Student: Which surface of the target, a glutaredoxin-related protein from Pseudomonadota, does this 90-residue minibinder cover?

Target: MSKPVLFFANLCPDTAPFVAELARLEVDYESVEIMSSMANFKRFLTLRDQHPAFEQAKGNGYIGIPALLWADEQVVLDIHQLKDIFG

Starting binder: SKKKEKKALKKAKKILKSGDLEKAAKYIIKNFKKALKNGDSLFGLQLVEATVENASEKDTKKIIKLLKKRGDILLAEFIKTQLEEEKANQ

In silico complex, binder last:
Amino acid sequence: MSKPVLFFANLCPDTAPFVAELARLEVDYESVEIMSSMANFKRFLTLRDQHPAFEQAKGNGYIGIPALLWADEQVVLDIHQLKDIFG
Amino acid sequence: SKKKEKKALKKAKKILKSGDLEKAAKYIIKNFKKALKNGDSLFGLQLVEATVENASEKDTKKIIKLLKKRGDILLAEFIKTQLEEEKANQ
């Protein structure tokens, strides 16, 4: 089972509470800050263009972060779902 | 839509090379927002790459400032990241 991957940006205000909830739930994950390199940006965009979880973000013109990729292909955008998955 | 994106990239490159940085910033913002809304984020990446490739470093820094002044912080930060990586690869 692959380790969850968190796509985030430090300048995004939703990042801090999302990270705090993952820490509270003791989730071990790989951190991918999408603005720190073009490779990280491209990695996120490849997922975003392909995964149906981003349909609402695309429709509203939002980037779609923080986003947690887990269990190989599941994506969580809603902080309130984390406790149901990992709690 | 691929034909429209190719045409938009061509036009963005032309405006950047002309040195009309206000026009370039406006055009790039417009198309980047379209890329994100249309779910074509890789086109958005192409716009970021084109900016750095078709303007001098001095002009690219001015475009970053113009984007921040207009409130497009996300696009400004991606262009800044691309510029820094291009410099590191020299």
């Amino acid at each position: 089972m692959s380790k969850p991957v968190l796509f985030f940006a430090n300048l995004c205000p939703d990042t801090a509470p999302f990270v705090a909830e993952l820490a509270r739930l003791e989730v071990d994950y790989e951190s991918v800050e999408i603005m720190s390199s073009m490779a990280n940006f491209k990695r996120f965009l490849t997922l975003r263009d392909q995964h149906p979880a981003f349909e609402q973000a695309k429709g509203n013109g939002y980037i779609g972060i923080p986003a947690l990729l887990w269990a190989d292909e599941q994506v969580v955008l809603d902080i309130h779902q984390l406790k149901d998955i990992f709690g | 839509s691929k034909k429209k994106e190719k045409k938009a990239l061509k036009k963005a490159k032309k405006i950047l090379k002309s040195g009309d940085l206000e026009k370039a910033a406006k055009y790039i913002i417009k198309n980047f927002k379209k890329a994100l809304k249309n779910g074509d984020s890789l086109f958005g990446l192409q716009l970021v790459e084109a900016t750095v490739e078709n303007a001098s470093e001095k002009d690219t820094k001015k475009i970053i400032k113009l984007l921040k002044k207009r409130g497009d912080i996300l696009l400004a930060e991606f262009i800044k990241t691309q510029l820094e990586e291009e410099k590191a690869n020299q």

Tutor: It covers a helical stretch carrying target M38, F41, L45, R48 and D49, plus loop residues including I34, M35 and I63. The patch is largely hydrophobic, with some charged groups, and binder helices 2, 3 and 5 lie against it. All structures and binding effects here are computed estimates, presumably sensible but never measured.

Student: In the first round, what does S41L do to the binder's affinity?

Tutor: It is predicted to lower it sharply. Binder S41, in helix 3, rests against target L45 and hydrogen-bonds to target D49 through both backbone and side chain. With leucine, no reliable bound arrangement emerges. The site probably needs a small side chain that can donate a hydrogen bond, so S41 stays.

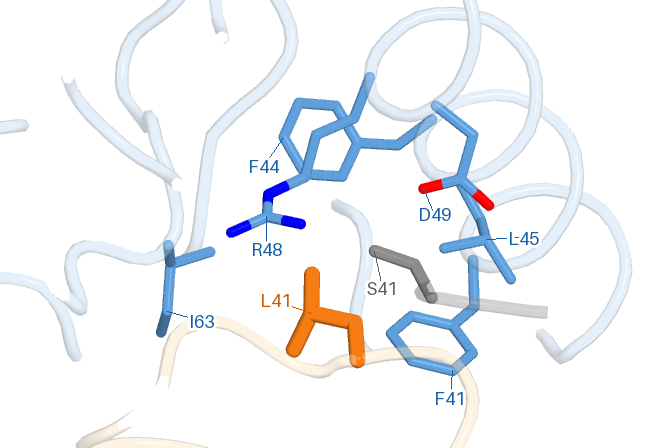
S41L near target L45, R48 and D49, with the old side chain gray, the new one orange and target residues blue. In every panel, a dashed line is a polar contact in that particular model; the description keeps to bonds found in a majority of the models.

Student: Is L74F an upgrade?

Tutor: Yes, a predicted upgrade, and it becomes the best design so far. In helix 5, leucine touches target M35 and I63. Phenylalanine keeps both and reaches target L11 and I65, while binder I73 and E77 also settle against L11. The larger ring seems to cover more of this hydrophobic surface.

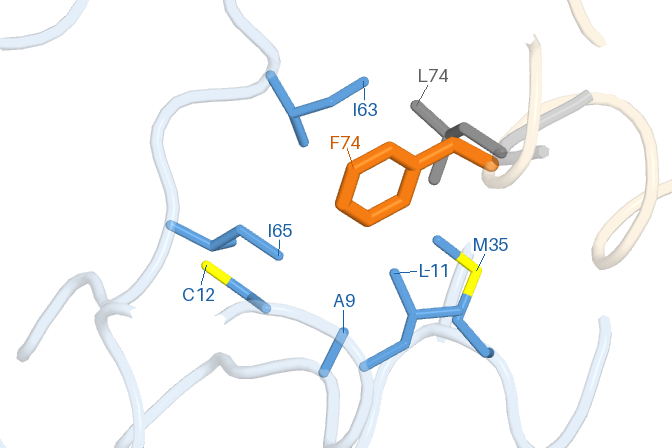
L74F among target L11, M35, I63 and I65.

Student: How would you rate L36M: helps, hurts or neutral?

Tutor: Neutral in the predictions, so leucine stays. This helix 2 position keeps its backbone hydrogen bond and packing with target R48, but trades target I63 for L45, and binder F32 loses contact with target F41. One sizeable hydrophobic side chain apparently serves about as well as another.

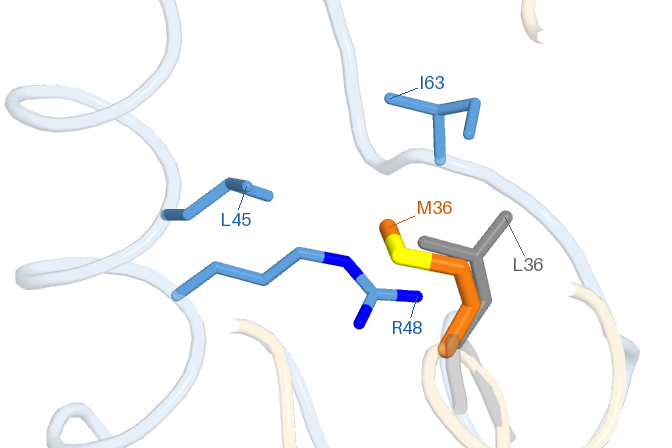
L36M beside target L45, R48 and I63.

Student: Do D40E and E85K together weaken or strengthen binding?

Tutor: They weaken predicted binding, and neither is kept. Binder loop residue 40 only grazes target D49 either way. In helix 5, E85 lies against target M38 and hydrogen-bonds to its backbone, whereas lysine finds no lasting contact. Binder I73 also leaves target L11. The lost bond is a plausible cause, though this round cannot separate the substitutions.

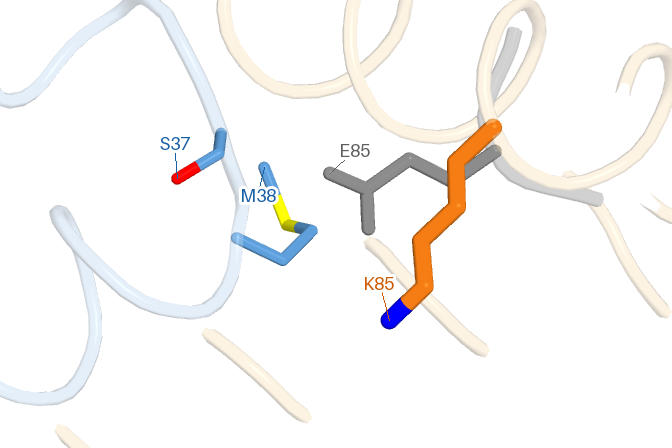
E85K beside target S37 and M38.

Student: Is the F32R variant a poorer binder than the best design so far?

Tutor: Yes, it is predicted to be far poorer. Binder F32, in helix 2, meets target F41, and with arginine the binder cannot be placed with confidence. Replacing an aromatic partner with a charge probably suits this nonpolar spot badly. F32 remains.

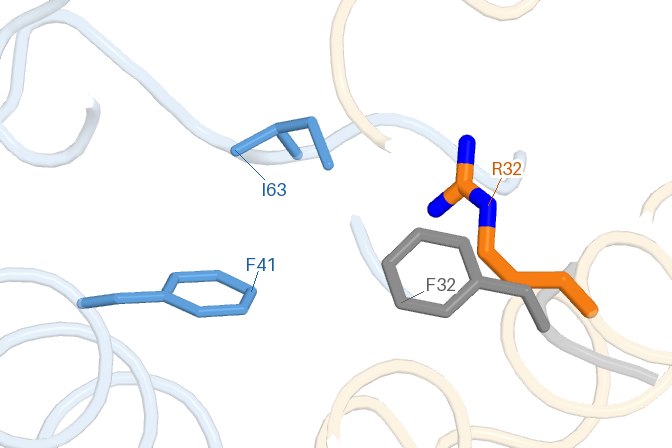
F32R near target F41 and I63.

Student: What do D40R and Q82A do to affinity?

Tutor: They raise predicted affinity, and both carry forward. Arginine at 40 still only brushes target D49, and alanine in helix 5 touches target M38 as glutamine does. Binder L42 gains a backbone hydrogen bond to D49, while binder F74 loses target I65. Removing a negative charge near D49 may help, as may a small nonpolar group beside M38, but neither can take sole credit.

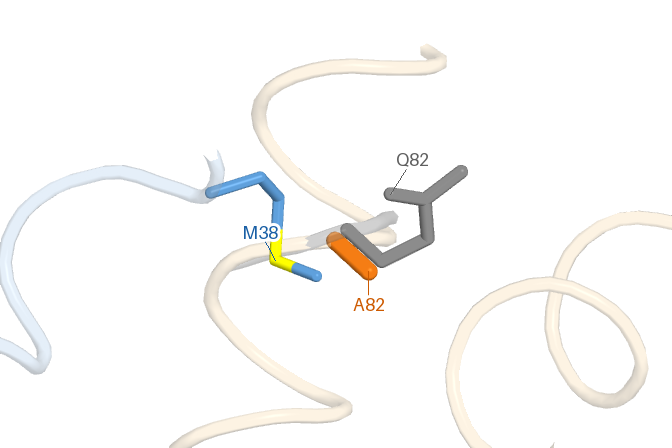
Q82A beside target M38.

Student: Is G39K an upgrade?

Tutor: No, a predicted downgrade, so glycine stays. This binder loop residue hardly reaches target D49 and K58. Lysine forms a salt bridge with target E55 but also presses against the like-charged K58. Binder V48 gains target M38, while binder L42 loses its bond to D49. Repulsion, or losing glycine's backbone freedom, may outweigh the new contacts.

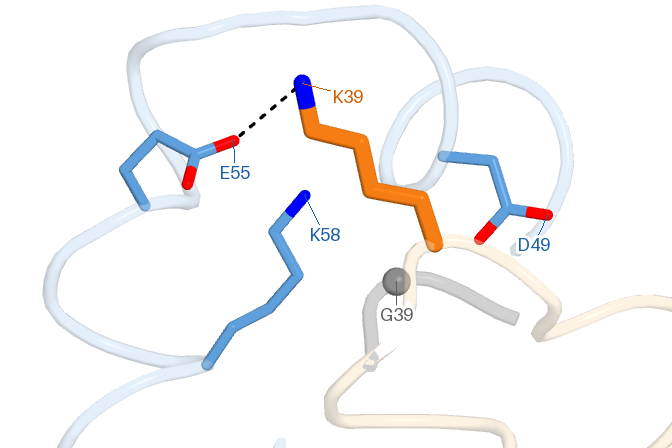
G39K near target D49, E55 and K58.

Student: Does L36F help, hurt or make no difference?

Tutor: It makes little predicted difference and is not adopted. The ring retains leucine's contacts with target R48 and I63, including the backbone bond, and adds target F41 and L45. The contacts do not explain why that extra packing brings no gain.

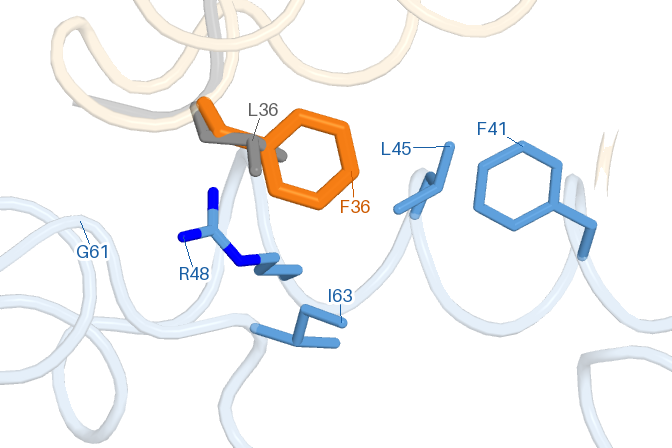
L36F among target F41, L45, R48 and I63.

Student: Does E85Y weaken or strengthen binding?

Tutor: It greatly weakens modelled binding, so E85 stays. Tyrosine still touches target M38 but loses the hydrogen bond to its backbone, and binder F32 parts from target F41. M38 sits at the start of a helix, where exposed backbone NH groups welcome a carboxylate. Packing alone seems unable to replace that interaction.

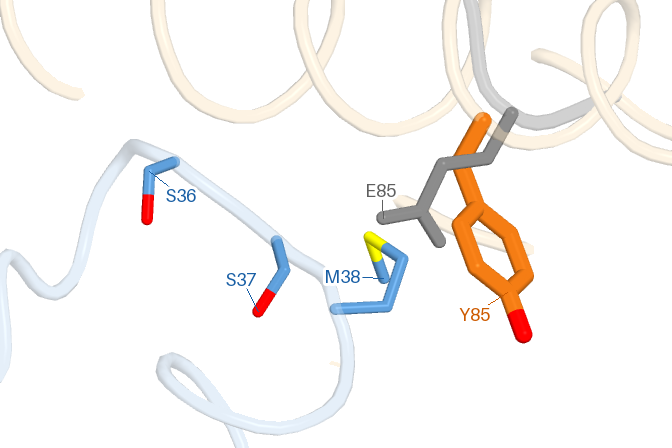
E85Y beside target S36, S37 and M38.

Student: Is the L45H variant a poorer binder than the best design so far?

Tutor: No, it is predicted to bind better, and it is kept. In binder helix 3, histidine preserves leucine's packing with target M38, F41 and K42 and adds a hydrogen bond to the M38 backbone. Binder V48 gains M38 and binder F74 gains target C12, though binder S41 loses a bond to target R48 and binder T81 slips off M38. A ring that both packs and hydrogen-bonds probably explains the gain.

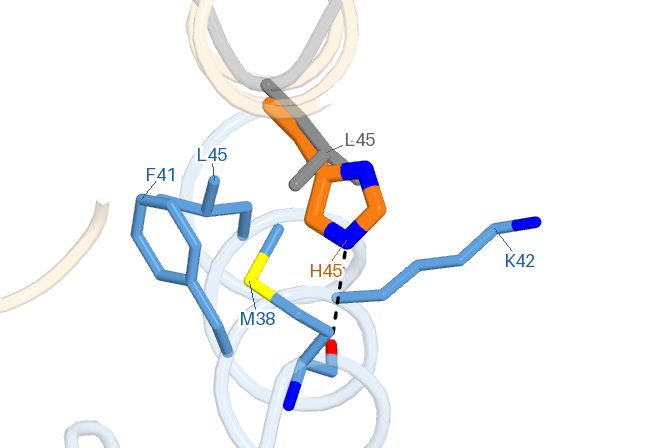
Binder L45H beside target M38, F41 and K42.

Student: What do S41R and T81I do to affinity?

Tutor: They lower expected affinity steeply, and both are dropped. Binder S41 hydrogen-bonds to target D49, while T81, in helix 5, bonds to the backbone of target M35 and touches target S37. The variant has no dependable docking position. Both substitutions replace a small hydroxyl side chain with a larger one. S41L suggests that crowding at 41 could suffice, leaving the effect of T81I unknown.

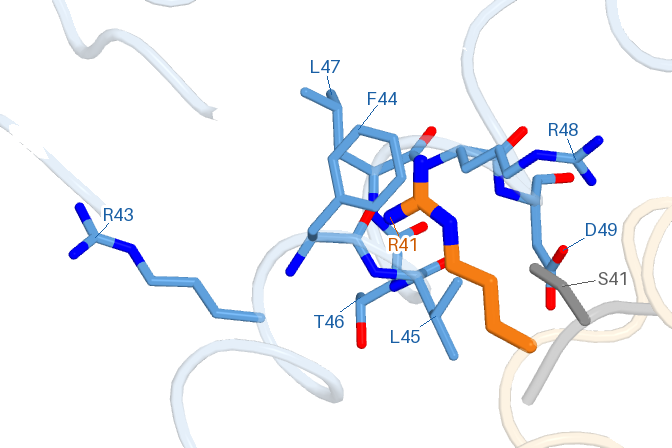
S41R, overlaid on the earlier design's pose, near target L45, R48 and D49.

Student: Are Q46V and V48I an upgrade?

Tutor: Yes, a computed upgrade, and both helix 3 substitutions join the best design so far. Binder residue 46 has no persistent target contact before or after. Isoleucine at 48 keeps valine's contact with target M38 and extends to target F41. Binder T81 regains M38, while binder S41 loses target L45. The extra carbon may fill a hydrophobic gap, although an indirect contribution from V46 remains possible.

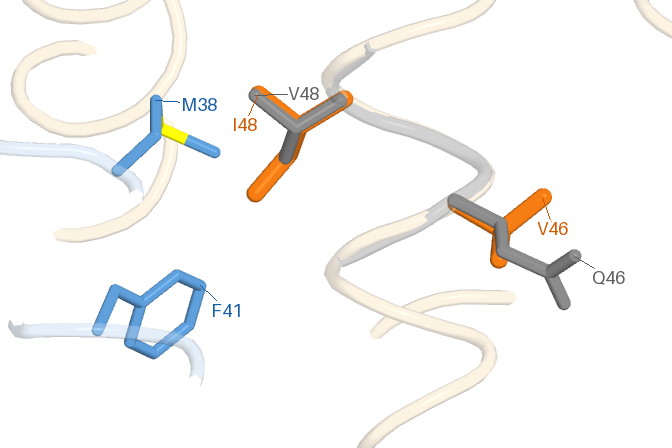
V48I and Q46V with target M38 and F41.

Student: How does E85S rate: helpful, harmful or neutral?

Tutor: Very harmful, by prediction, so it is discarded. Glutamate touches target S37 and M38 and bonds to the M38 backbone, while serine holds no steady contact. Binder H45 also loses its bond to M38, and binder I48 its packing there. Serine is presumably too short to reach.

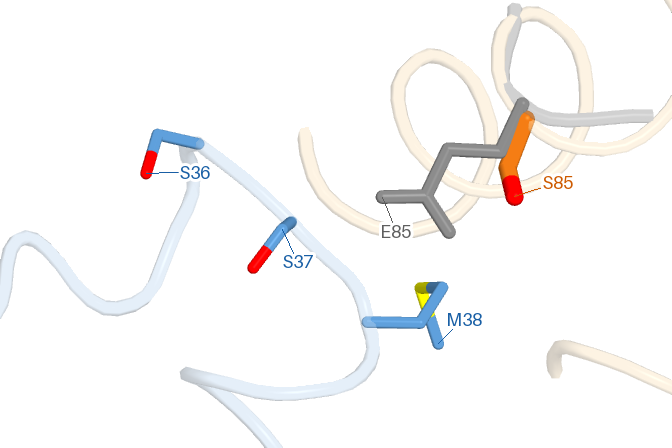
E85S near target S36, S37 and M38.

Student: Do L36E and R40K weaken or strengthen binding?

Tutor: They weaken predicted binding severely, and neither stays. Glutamate gives up leucine's packing and backbone bond with target R48, only skimming it and target K58. Lysine at 40, like arginine, scarcely meets target D49. Binder S41 rearranges its contacts, H45 loses its bond to target M38, and F74 leaves target C12. Losing the hydrophobic leucine is the likelier cause, since R40K preserves charge, but it is not isolated.

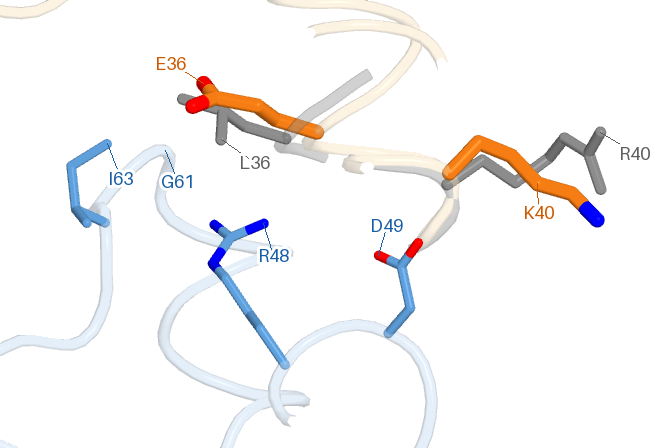
L36E and R40K near target R48, D49 and I63.

Student: Is the variant with I73N and E85Q a poorer binder than the best design so far?

Tutor: Yes, much poorer as modelled, and it is set aside. Binder residue 73, in helix 5, makes only marginal contact with target L11 in either form. Glutamine at 85 keeps the backbone bond to target M38 but loses target S37. Binder H45 loses its M38 bond, and binder E77 leaves L11. Glutamate's charge may matter beyond its hydrogen bond, though I73N could contribute.

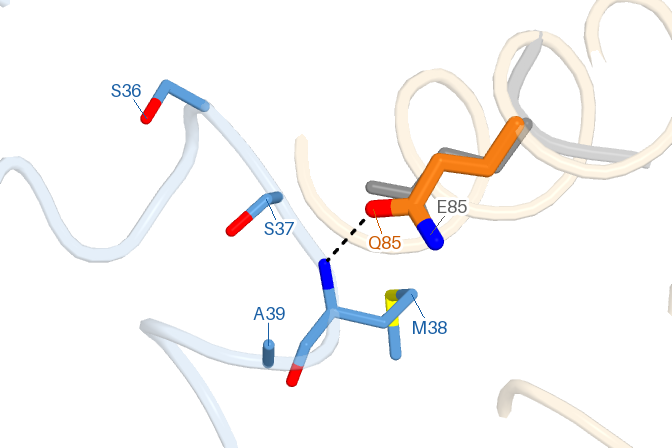
E85Q beside target S37, M38 and A39.

Student: What does pairing L42R with E85Q do to affinity?

Tutor: It lowers computed affinity greatly, so neither is retained. In helix 3, arginine keeps leucine's contacts with target L45 and D49 and adds a hydrogen bond to target T46. Binder S41 gains target L45, but Q85 again lacks target S37, and binder H45 again loses its bond to target M38. Two similar setbacks cast suspicion on E85Q without testing it alone.

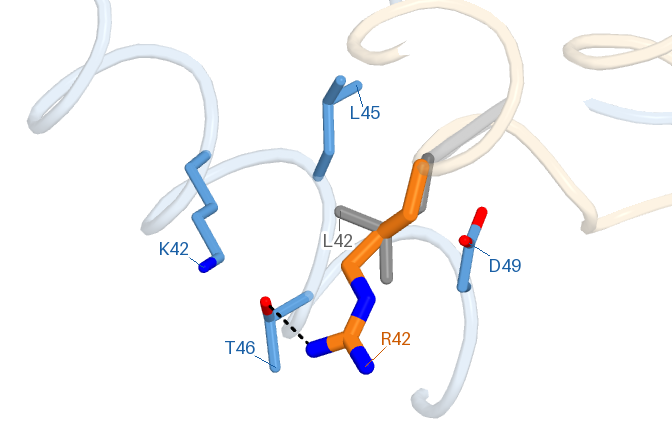
L42R among target K42, L45, T46 and D49.

Student: Is L36S an upgrade?

Tutor: No, a large predicted downgrade, and leucine stays. Binder L36 lies against target R48 and bonds to it through the backbone, whereas serine yields no convincing complex. Since methionine and phenylalanine are tolerated, hydrophobic bulk probably helps hold this backbone in place.

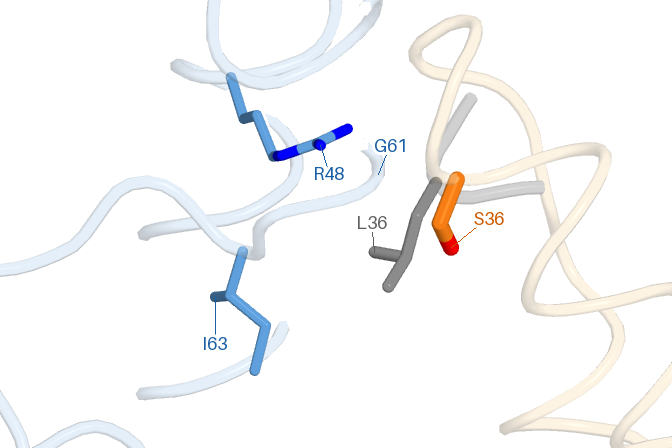
L36S, overlaid on the earlier design's pose, near target R48, G61 and I63.

Student: Does R40E help, hurt or leave things level?

Tutor: It hurts predicted binding badly, so R40 remains. Both side chains make only glancing contact with target D49, yet binder H45 loses its bond to target M38 and binder T81 its packing there. Direct contacts explain little. Repulsion from D49, which needs no close contact, would fit this and the earlier rounds involving position 40.

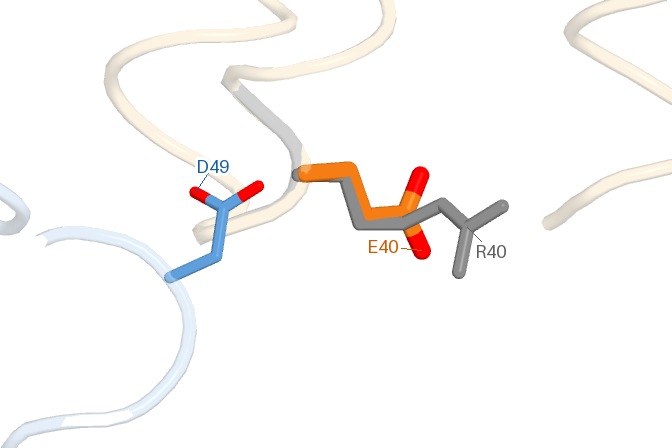
R40E near target D49.

Student: Is the L42A variant a poorer binder than the best design so far?

Tutor: Yes, it is expected to be far poorer, and L42 stays. Alanine keeps the backbone bond to target D49 but no longer reaches target L45. Binder S41 gains a bond to target R48, while binder H45 loses its bond to target M38. Leucine's nonpolar reach appears to help seat helix 3.

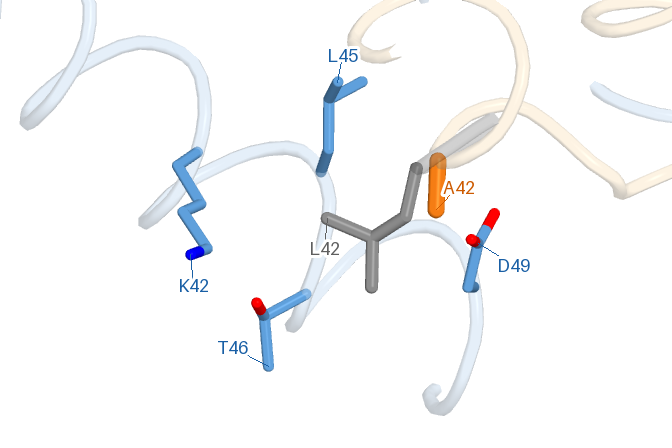
L42A near target L45, T46 and D49.

Student: Which design comes out best overall?

Tutor: The one carrying D40R, L45H, Q46V, V48I, L74F and Q82A, which is predicted to bind far better than the starting binder.

Its sequence: SKKKEKKALKKAKKILKSGDLEKAAKYIIKNFKKALKNGRSLFGHVLIEATVENASEKDTKKIIKLLKKRGDIFLAEFIKTALEEEKANQ

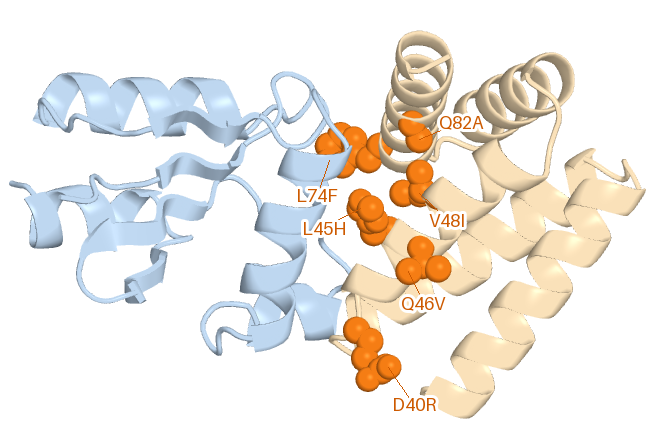
The whole final complex, with the target pale blue, the binder pale orange and side chains that differ from the start as orange spheres.

Student: So what does this target want from a binder?

Tutor: The predictions favor broad hydrophobic coverage secured by a few hydrogen bonds. For packing, they favor aromatic binder F74 across target L11, C12, M35 and I63, binder F32 against target F41, binder L42 against target L45, and a sizeable hydrophobic residue at binder 36 beside target R48. Binder I48 and A82 fit against target M38, though each is supported only as part of a pair.

For polar contacts, they favor a small serine at binder 41 facing target D49, and binder H45 and E85 both bonding to the target M38 backbone. Arginine is preferred to glutamate at binder 40, near D49.

On the binder, they disfavor bulk at 41, arginine at 32, polar residues at 36, lysine at 39, trimming 42 to alanine, and every variant tried that gives up the glutamate at 85.